User: The target is the PspA-associated domain-containing protein from Sulfobacillus.

Target sequence: MIVRILAEGQYDVDGATLDAIHRLDDEVMQAIMNNDAGRFHTLYGKLVALARTGRRIEPHEFAESDIILPAADTSLAEAKKLFSGTID

Starting minibinder: SPLSREELIERINELIEEFEDAALIVRESGLDSVDREAKIIKKKLDKYLENPEDFSVEELVEILQALEDFLKFFRRIFEKQ

The predicted pose of the binder on its target:
């Protein structure tokens, strides 16, 4: 499973790591909905760190991304826009 | 399956207008982390457009994959399901 982190690159993650990412994604969404910046920063940092444990994909490897994540330093304010489904 | 050099160039060229439109919207929306990716891609595209023949197949693949992922992300965020 190929994960791209915007402004960083691509990683090949296994199924166990992907499952952990999906569980963290639910908690990240809850932190966004609750406007909890501290919890958002902690949880999104963990999610990105899990993706980074994958094998770094090099440009010559011709890999399409299955999952695309905003940059690791995304703020809560930006995350609310990206994950609200009402960005105009 | 690997695309030929000519197919890569054709695919890149087909996405440029959509990318430019999307990048403008991202910048106007104040999405700084996404705009950073758009700026990285734009810098590569500017060099590509000056002389596509200077780019290796690997470099063309990198540009195309970044364009496709950026537009896929953009559509998910800005286009209704």
């Amino acid at each position: 499973m190929i994960v791209r982190i915007l402004a960083e690159g691509q990683y090949d993650v296994d199924g166990a790591t992907l499952d952990a990412i999906h569980r963290l994604d639910d908690e990240v969404m809850q932190a966004i909905m609750n406007n909890d910046a501290g919890r958002f920063h902690t949880l999104y940092g963990k999610l990105v760190a899990l993706a980074r444990t994958g094998r770094r994909i090099e440009p010559h490897e011709f890999a399409e991304s299955d999952i695309i994540l905003p940059a690791a330093d995304t703020s809560l304010a930006e995350a609310k826009k990206l994950f609200s489904g009402t960005i105009d | 399956s690997p695309l030929s050099r000519e197919e890569l160039i054709e695919r890149i060229n087909e996405l440029i207008e959509e990318f430019e439109d999307a990048a403008l919207i991202v910048r106007e929306s104040g999405l700084d982390s996404v705009d950073r990716e758009a700026k990285i891609i734009k810098k590569k595209l500017d060099k590509y457009l000056e002389n596509p023949e200077d780019f290796s197949v690997e470099e063309l693949v990198e540009i195309l994959q970044a364009l496709e992922d950026f537009l896929k992300f953009f559509r998910r965020i800005f286009e209704k399901q």

Advisor: All structures and binding effects described here are computed, not measured.

User: What happens in the first round, with binder aspartate 32 to proline?

Advisor: The mutation is predicted to be advantageous, and it becomes the parent. At the start of helix 2, Pro32 packs against target Glu78, replacing the backbone hydrogen bond Asp32 made there. Binder Gly30 gains a backbone hydrogen bond to target Lys81. Proline may steady the helix start while removing a negative charge beside a glutamate.

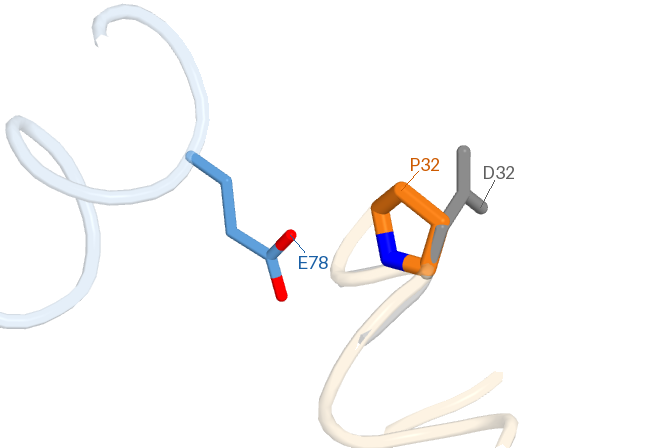
Aspartate 32 to proline beside target Glu78, with the old side chain gray, the new one orange and target residues blue. In every panel, a dashed line is a polar contact in that particular model; the text follows the consensus of the predictions, so the two can differ.

User: What about serine 33 to glutamate with glutamine 65 to lysine?

Advisor: Predicted affinity falls, so the parent stays. Binder Ser33 hydrogen-bonds to target Thr74 and Glu78, whereas Glu33 keeps only the backbone bond and approaches the acidic target Asp73. In helix 3, Lys65 adds hydrogen bonds to target Gln10 and nearby backbone but sits close to target Arg4. Either pairing of like charges could be costly.

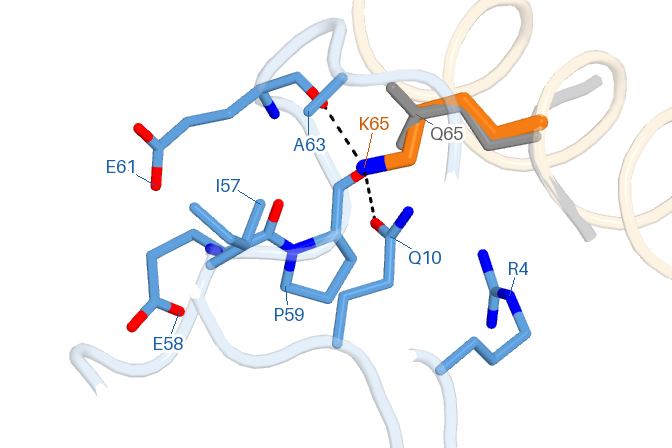
Glutamine 65 to lysine, with target residues including Arg4, Gln10 and Pro59.

User: And isoleucine 40 to aspartate with phenylalanine 73 to isoleucine?

Advisor: The modelled interface deteriorates sharply, and both are dropped. Binder Ile40 rests against target Ala7, which Asp40 hardly reaches. Binder Phe73 spans target Leu6, Ile68, Pro70 and Leu82, but Ile73 retains only Ile68. Lost hydrophobic packing probably outweighs a new salt bridge from binder Glu37 to target Arg4.

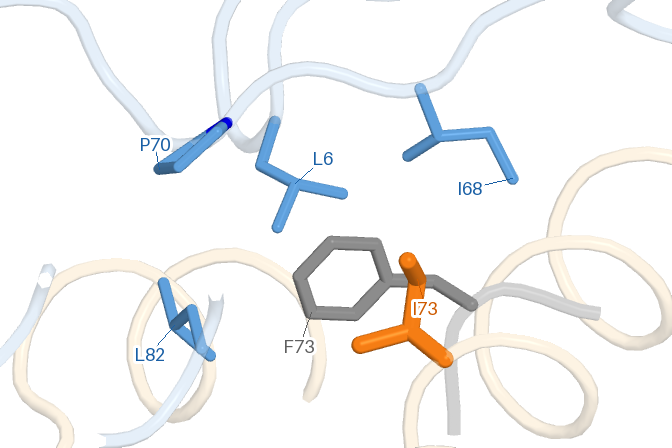
Phenylalanine 73 to isoleucine, with target Leu6, Ile68, Pro70 and Leu82.

User: What does phenylalanine 73 to tyrosine do?

Advisor: It is predicted to be tolerated, without displacing the parent. Tyr73 keeps target Leu6 and Ile68 but loses Pro70 and Leu82, and the binder's Gly30 hydrogen bond disappears. An aromatic ring over part of this greasy patch seems sufficient.

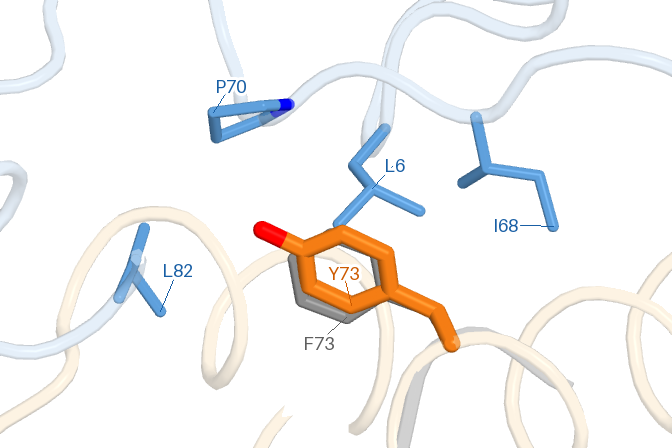
Phenylalanine 73 to tyrosine, with target Leu6, Ile68, Pro70 and Leu82.

User: How does glutamate 62 to asparagine fare?

Advisor: Predicted affinity is essentially unchanged, and the parent remains. Both side chains lie against target Pro59 from helix 3, a contact that apparently needs no charge.

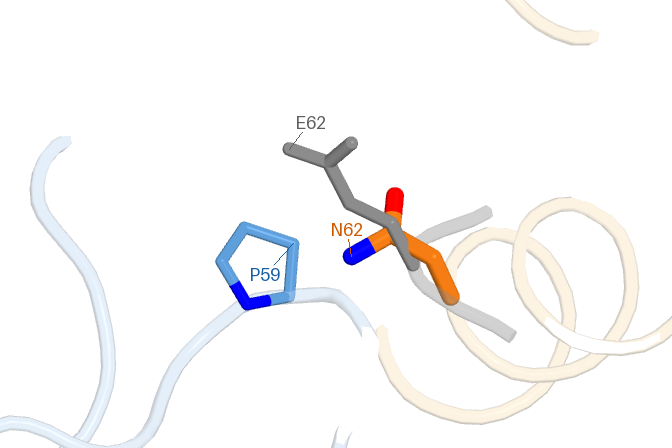
Glutamate 62 to asparagine, with target Pro59.

User: Next, serine 33 to glutamine with glutamate 37 to leucine?

Advisor: The pair is predicted to be severely damaging and is discarded. No reliable binding arrangement emerges, so the new contacts are unknown. Leucine cannot reproduce the hydrogen bond from binder Glu37 to the backbone of target Ala7, and glutamine may be too long for serine's place by target Thr74 and Glu78.

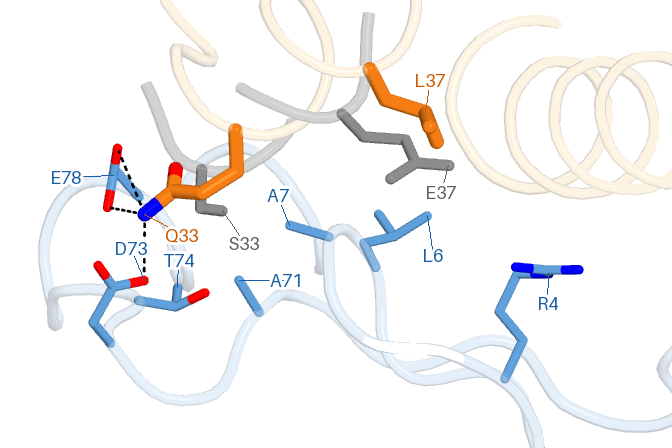
Serine 33 to glutamine and glutamate 37 to leucine, with target residues including Ala7, Thr74 and Glu78.

User: What about leucine 31 to phenylalanine with valine 34 to isoleucine?

Advisor: Predicted affinity is lower, so neither is kept. In the binder's loop, Phe31 touches target Glu78, Lys81 and Leu82 just as leucine does. Binder Ile34 retains target Leu6 and Leu82 and adds Pro70, but loses valine's backbone hydrogen bond to Glu78. Extra bulk at either position may shift the start of helix 2.

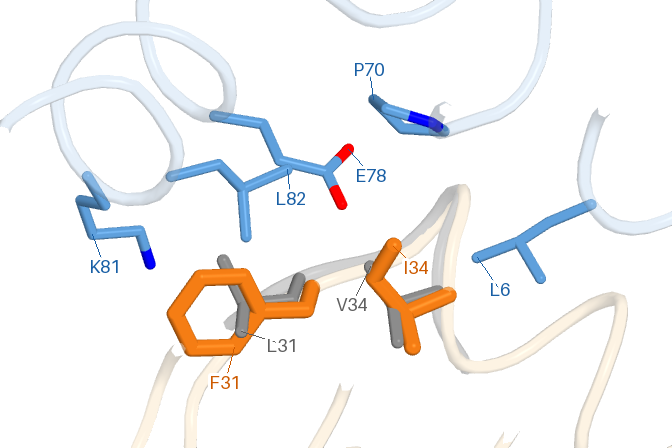
Leucine 31 to phenylalanine and valine 34 to isoleucine, with target Leu6, Pro70, Glu78, Lys81 and Leu82.

User: And valine 61 to alanine with glutamate 62 to glutamine?

Advisor: These are predicted to be tolerated, and the parent is retained. Binder Val61 only grazes target Pro59 and Phe62, while Ala61 and binder Leu64 now pack against Phe62. Gln62 keeps the contact with target Pro59. This end of helix 3 looks forgiving.

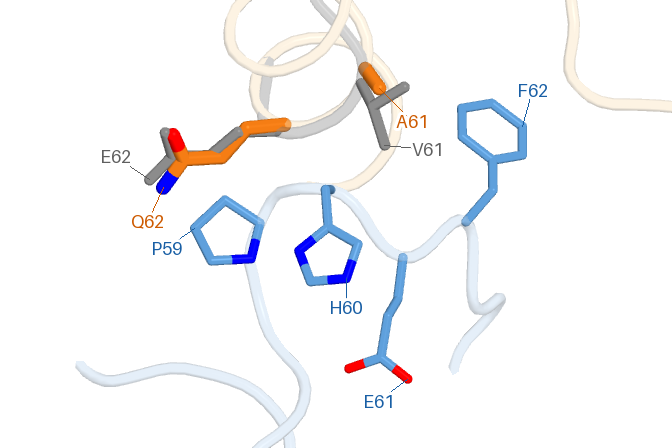
Valine 61 to alanine and glutamate 62 to glutamine, with target Pro59, His60, Glu61 and Phe62.

User: What follows from proline 32 to valine with glutamate 37 to methionine?

Advisor: The modelled interface deteriorates, and the parent stands. Val32 regains the backbone hydrogen bond to target Glu78, but the binder's Gly30 bond is lost. Met37 packs against target Arg4, Leu6 and Ala7 without glutamate's hydrogen bond to the Ala7 backbone. Losing that bond or proline's rigidity could be responsible.

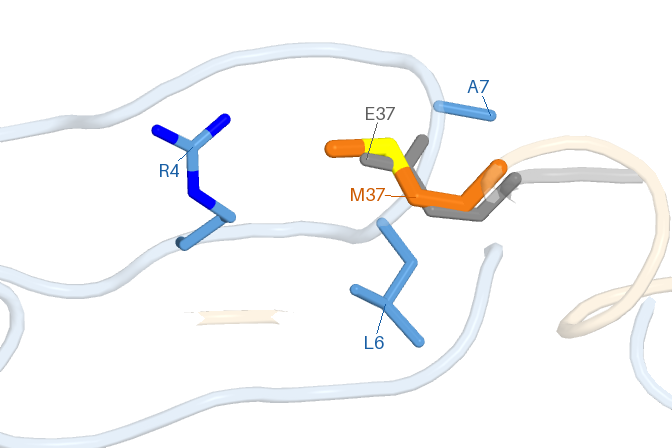
Glutamate 37 to methionine, with target Arg4, Leu6 and Ala7.

User: How about arginine 76 to lysine?

Advisor: Predicted affinity holds level, leaving the same parent. Binder Arg76 hydrogen-bonds to the backbone of target Ile68, while Lys76 makes no lasting contact, so that bond appears dispensable.

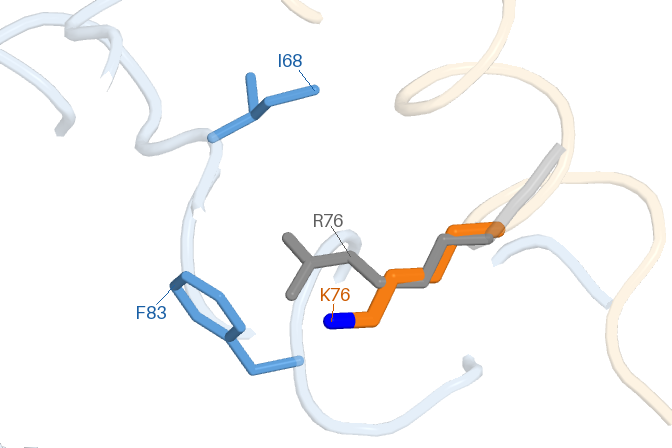
Arginine 76 to lysine, with target Ile68 and Phe83.

User: And aspartate 69 to serine with isoleucine 77 to phenylalanine?

Advisor: Predicted affinity falls steeply, and both are dropped. Binder Asp69 forms a salt bridge with target Arg4 and packs against Ile68. Ser69 still hydrogen-bonds to target Arg4 and Ser65 but loses the charge pairing and the Ile68 contact. Binder Phe77 keeps target Leu82 and adds Lys81. The missing salt bridge is a plausible cause, though the bulky ring may contribute.

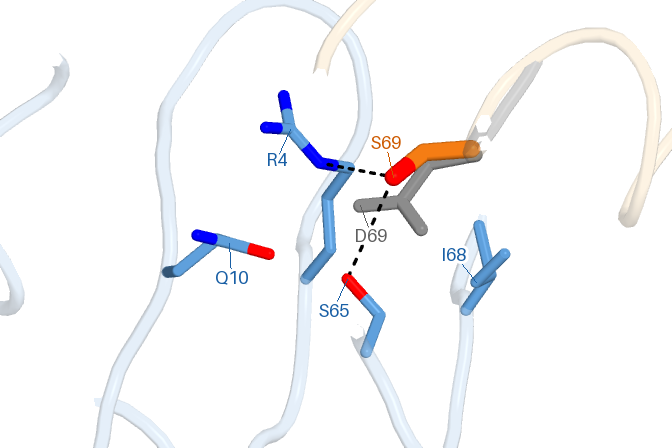
Aspartate 69 to serine, with target Arg4, Gln10, Ser65 and Ile68.

User: What about alanine 66 to leucine with phenylalanine 73 to tyrosine?

Advisor: The modelled interface improves, making this the new parent. Tyr73 again keeps only target Leu6 and Ile68, and the hydrogen bonds from binder Gly30 and Arg76 vanish. Leu66, like alanine, just brushes target Arg4. Tyrosine alone was neutral, which points to leucine or the combination, but the contacts do not explain the gain.

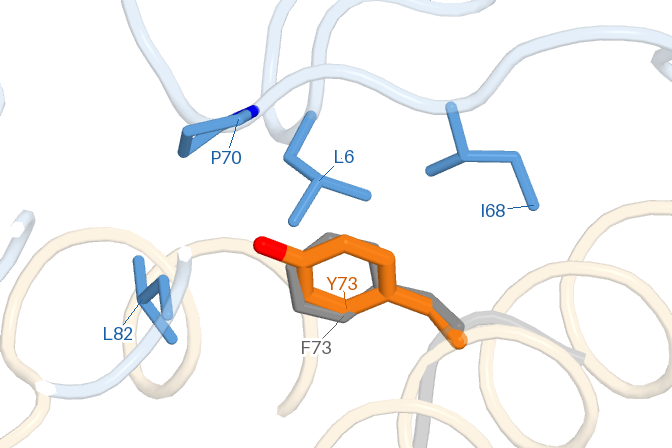
Phenylalanine 73 to tyrosine, with target Leu6, Ile68, Pro70 and Leu82.

User: Then glutamate 62 to asparagine with tyrosine 73 to phenylalanine?

Advisor: Predicted affinity is about the same, so the parent keeps Glu62 and Tyr73. Asn62 touches target Pro59, which glutamate no longer does consistently, and Phe73 recovers target Pro70 and Leu82. The rings seem interchangeable, further suggesting that binder Leu66 supplied the previous gain.

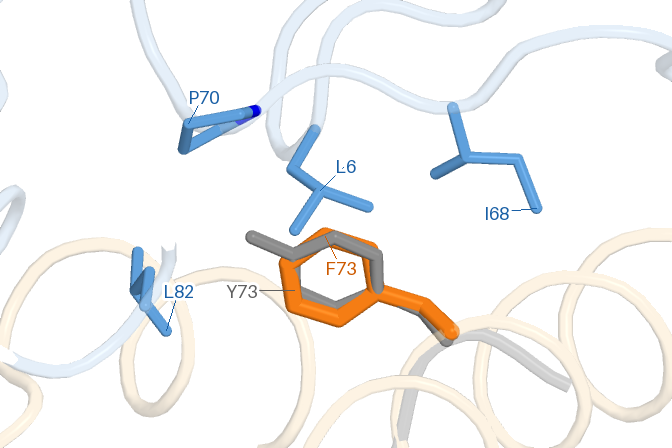
Tyrosine 73 to phenylalanine, with target Leu6, Ile68, Pro70 and Leu82.

User: What does serine 33 to leucine do?

Advisor: It is predicted to be highly damaging and is not kept. Leu33 packs against target Asp73, Thr74 and Glu78 but cannot make serine's side-chain hydrogen bonds. Binder Val34 also loses target Leu6, and binder Arg36 loses its packing against Ala7. With the glutamate and glutamine rounds, this suggests a tight polar site where larger residues unsettle helix 2.

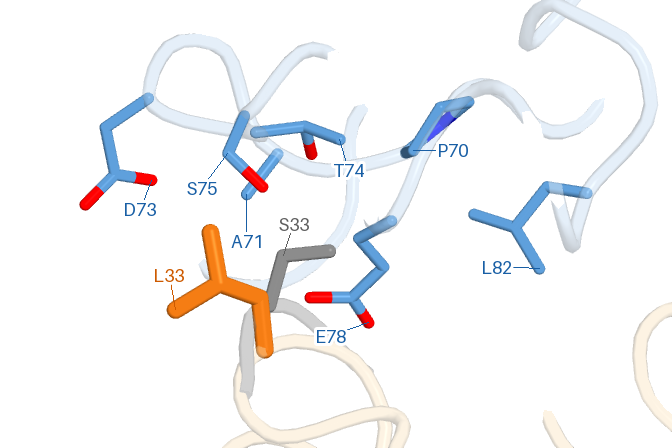
Serine 33 to leucine, with target residues including Asp73, Thr74 and Glu78.

User: And glutamate 62 to asparagine alone on this parent?

Advisor: Once more it is predicted to be tolerated, and the parent is unchanged. Asn62 gains the contact with target Pro59, which seems to matter little.

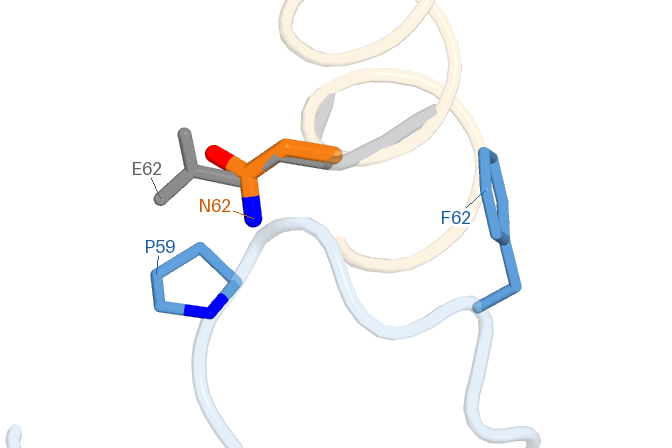
Glutamate 62 to asparagine, with target Pro59 and Phe62.

User: What about phenylalanine 55 to valine with glutamine 65 to serine?

Advisor: Predicted affinity rises, and both enter the parent. Binder Gln65 packs against target Phe62 and Ala63, whereas Ser65 hydrogen-bonds to target Arg4 and the Ala63 backbone. Binder Asp69 gains a hydrogen bond to target Gln10, and binder Val61 and Leu64 pack against target His60 and Phe62 respectively. The small serine may let helix 3 settle closer. Loop position 55 has no lasting target contact either way, but an indirect contribution remains possible.

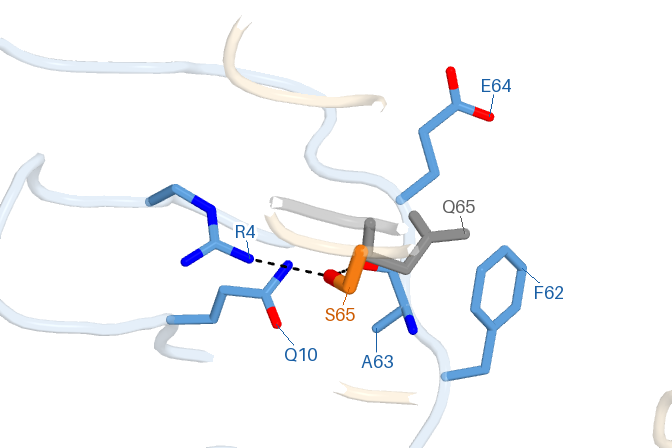
Glutamine 65 to serine, with target residues including Arg4, Gln10 and Ala63.

User: And arginine 36 to phenylalanine with leucine 66 to aspartate?

Advisor: Predicted affinity is lower, so the parent stays. Phe36 keeps target Ala7 but loses arginine's salt bridge to target Asp73, and binder Val34 loses target Leu6. Asp66 forms a salt bridge with target Arg4, apparently too little to offset losing the arginine, the leucine or both.

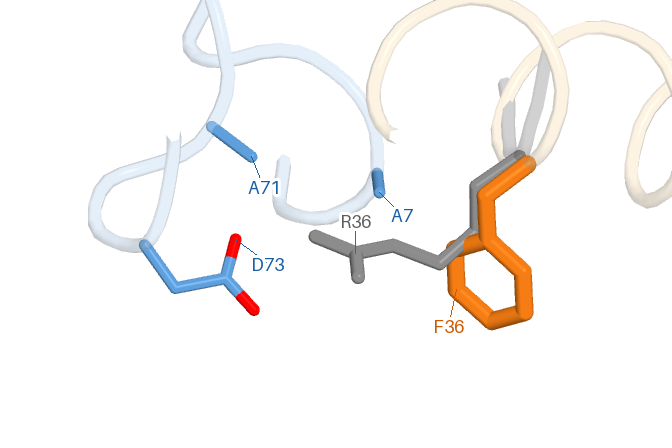
Arginine 36 to phenylalanine, with target Ala7, Ala71 and Asp73.

User: Which design is best overall?

Advisor: The one combining aspartate 32 to proline, phenylalanine 55 to valine, glutamine 65 to serine, alanine 66 to leucine and phenylalanine 73 to tyrosine. Its predicted affinity is far higher than the starting design's, and its interface is modelled with confidence.

Final sequence: SPLSREELIERINELIEEFEDAALIVRESGLPSVDREAKIIKKKLDKYLENPEDVSVEELVEILSLLEDFLKYFRRIFEKQ

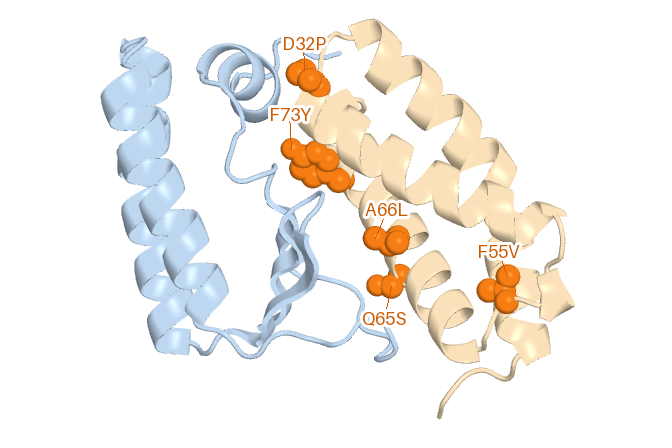
The final complex, with the target pale blue, the binder pale orange and side chains that differ from the start as orange spheres.

User: What does this target want from a binder?

Advisor: Around helix 2, the predictions favor proline at binder position 32 and a small hydrogen-bonding serine at 33, facing target Thr74 and Glu78. Modestly sized Leu31 and Val34 pack against target Leu82, Arg36 pairs with target Asp73, and Glu37 and Ile40 meet target Ala7.

On helix 3, they favor Ser65 and a negatively charged Asp69 beside target Arg4, leucine at 66, phenylalanine or tyrosine at 73 over target Leu6 and Ile68, and Ile77 against target Leu82. Binder positions 61, 62 and 76 accept the substitutions tried.

The predictions most clearly disfavor a bulky residue at binder position 33. Evidence from paired mutations also argues against placing like charges near target Arg4 or Asp73, making position 37 hydrophobic, shrinking the ring at 73, or giving up the salt bridges from 36 and 69.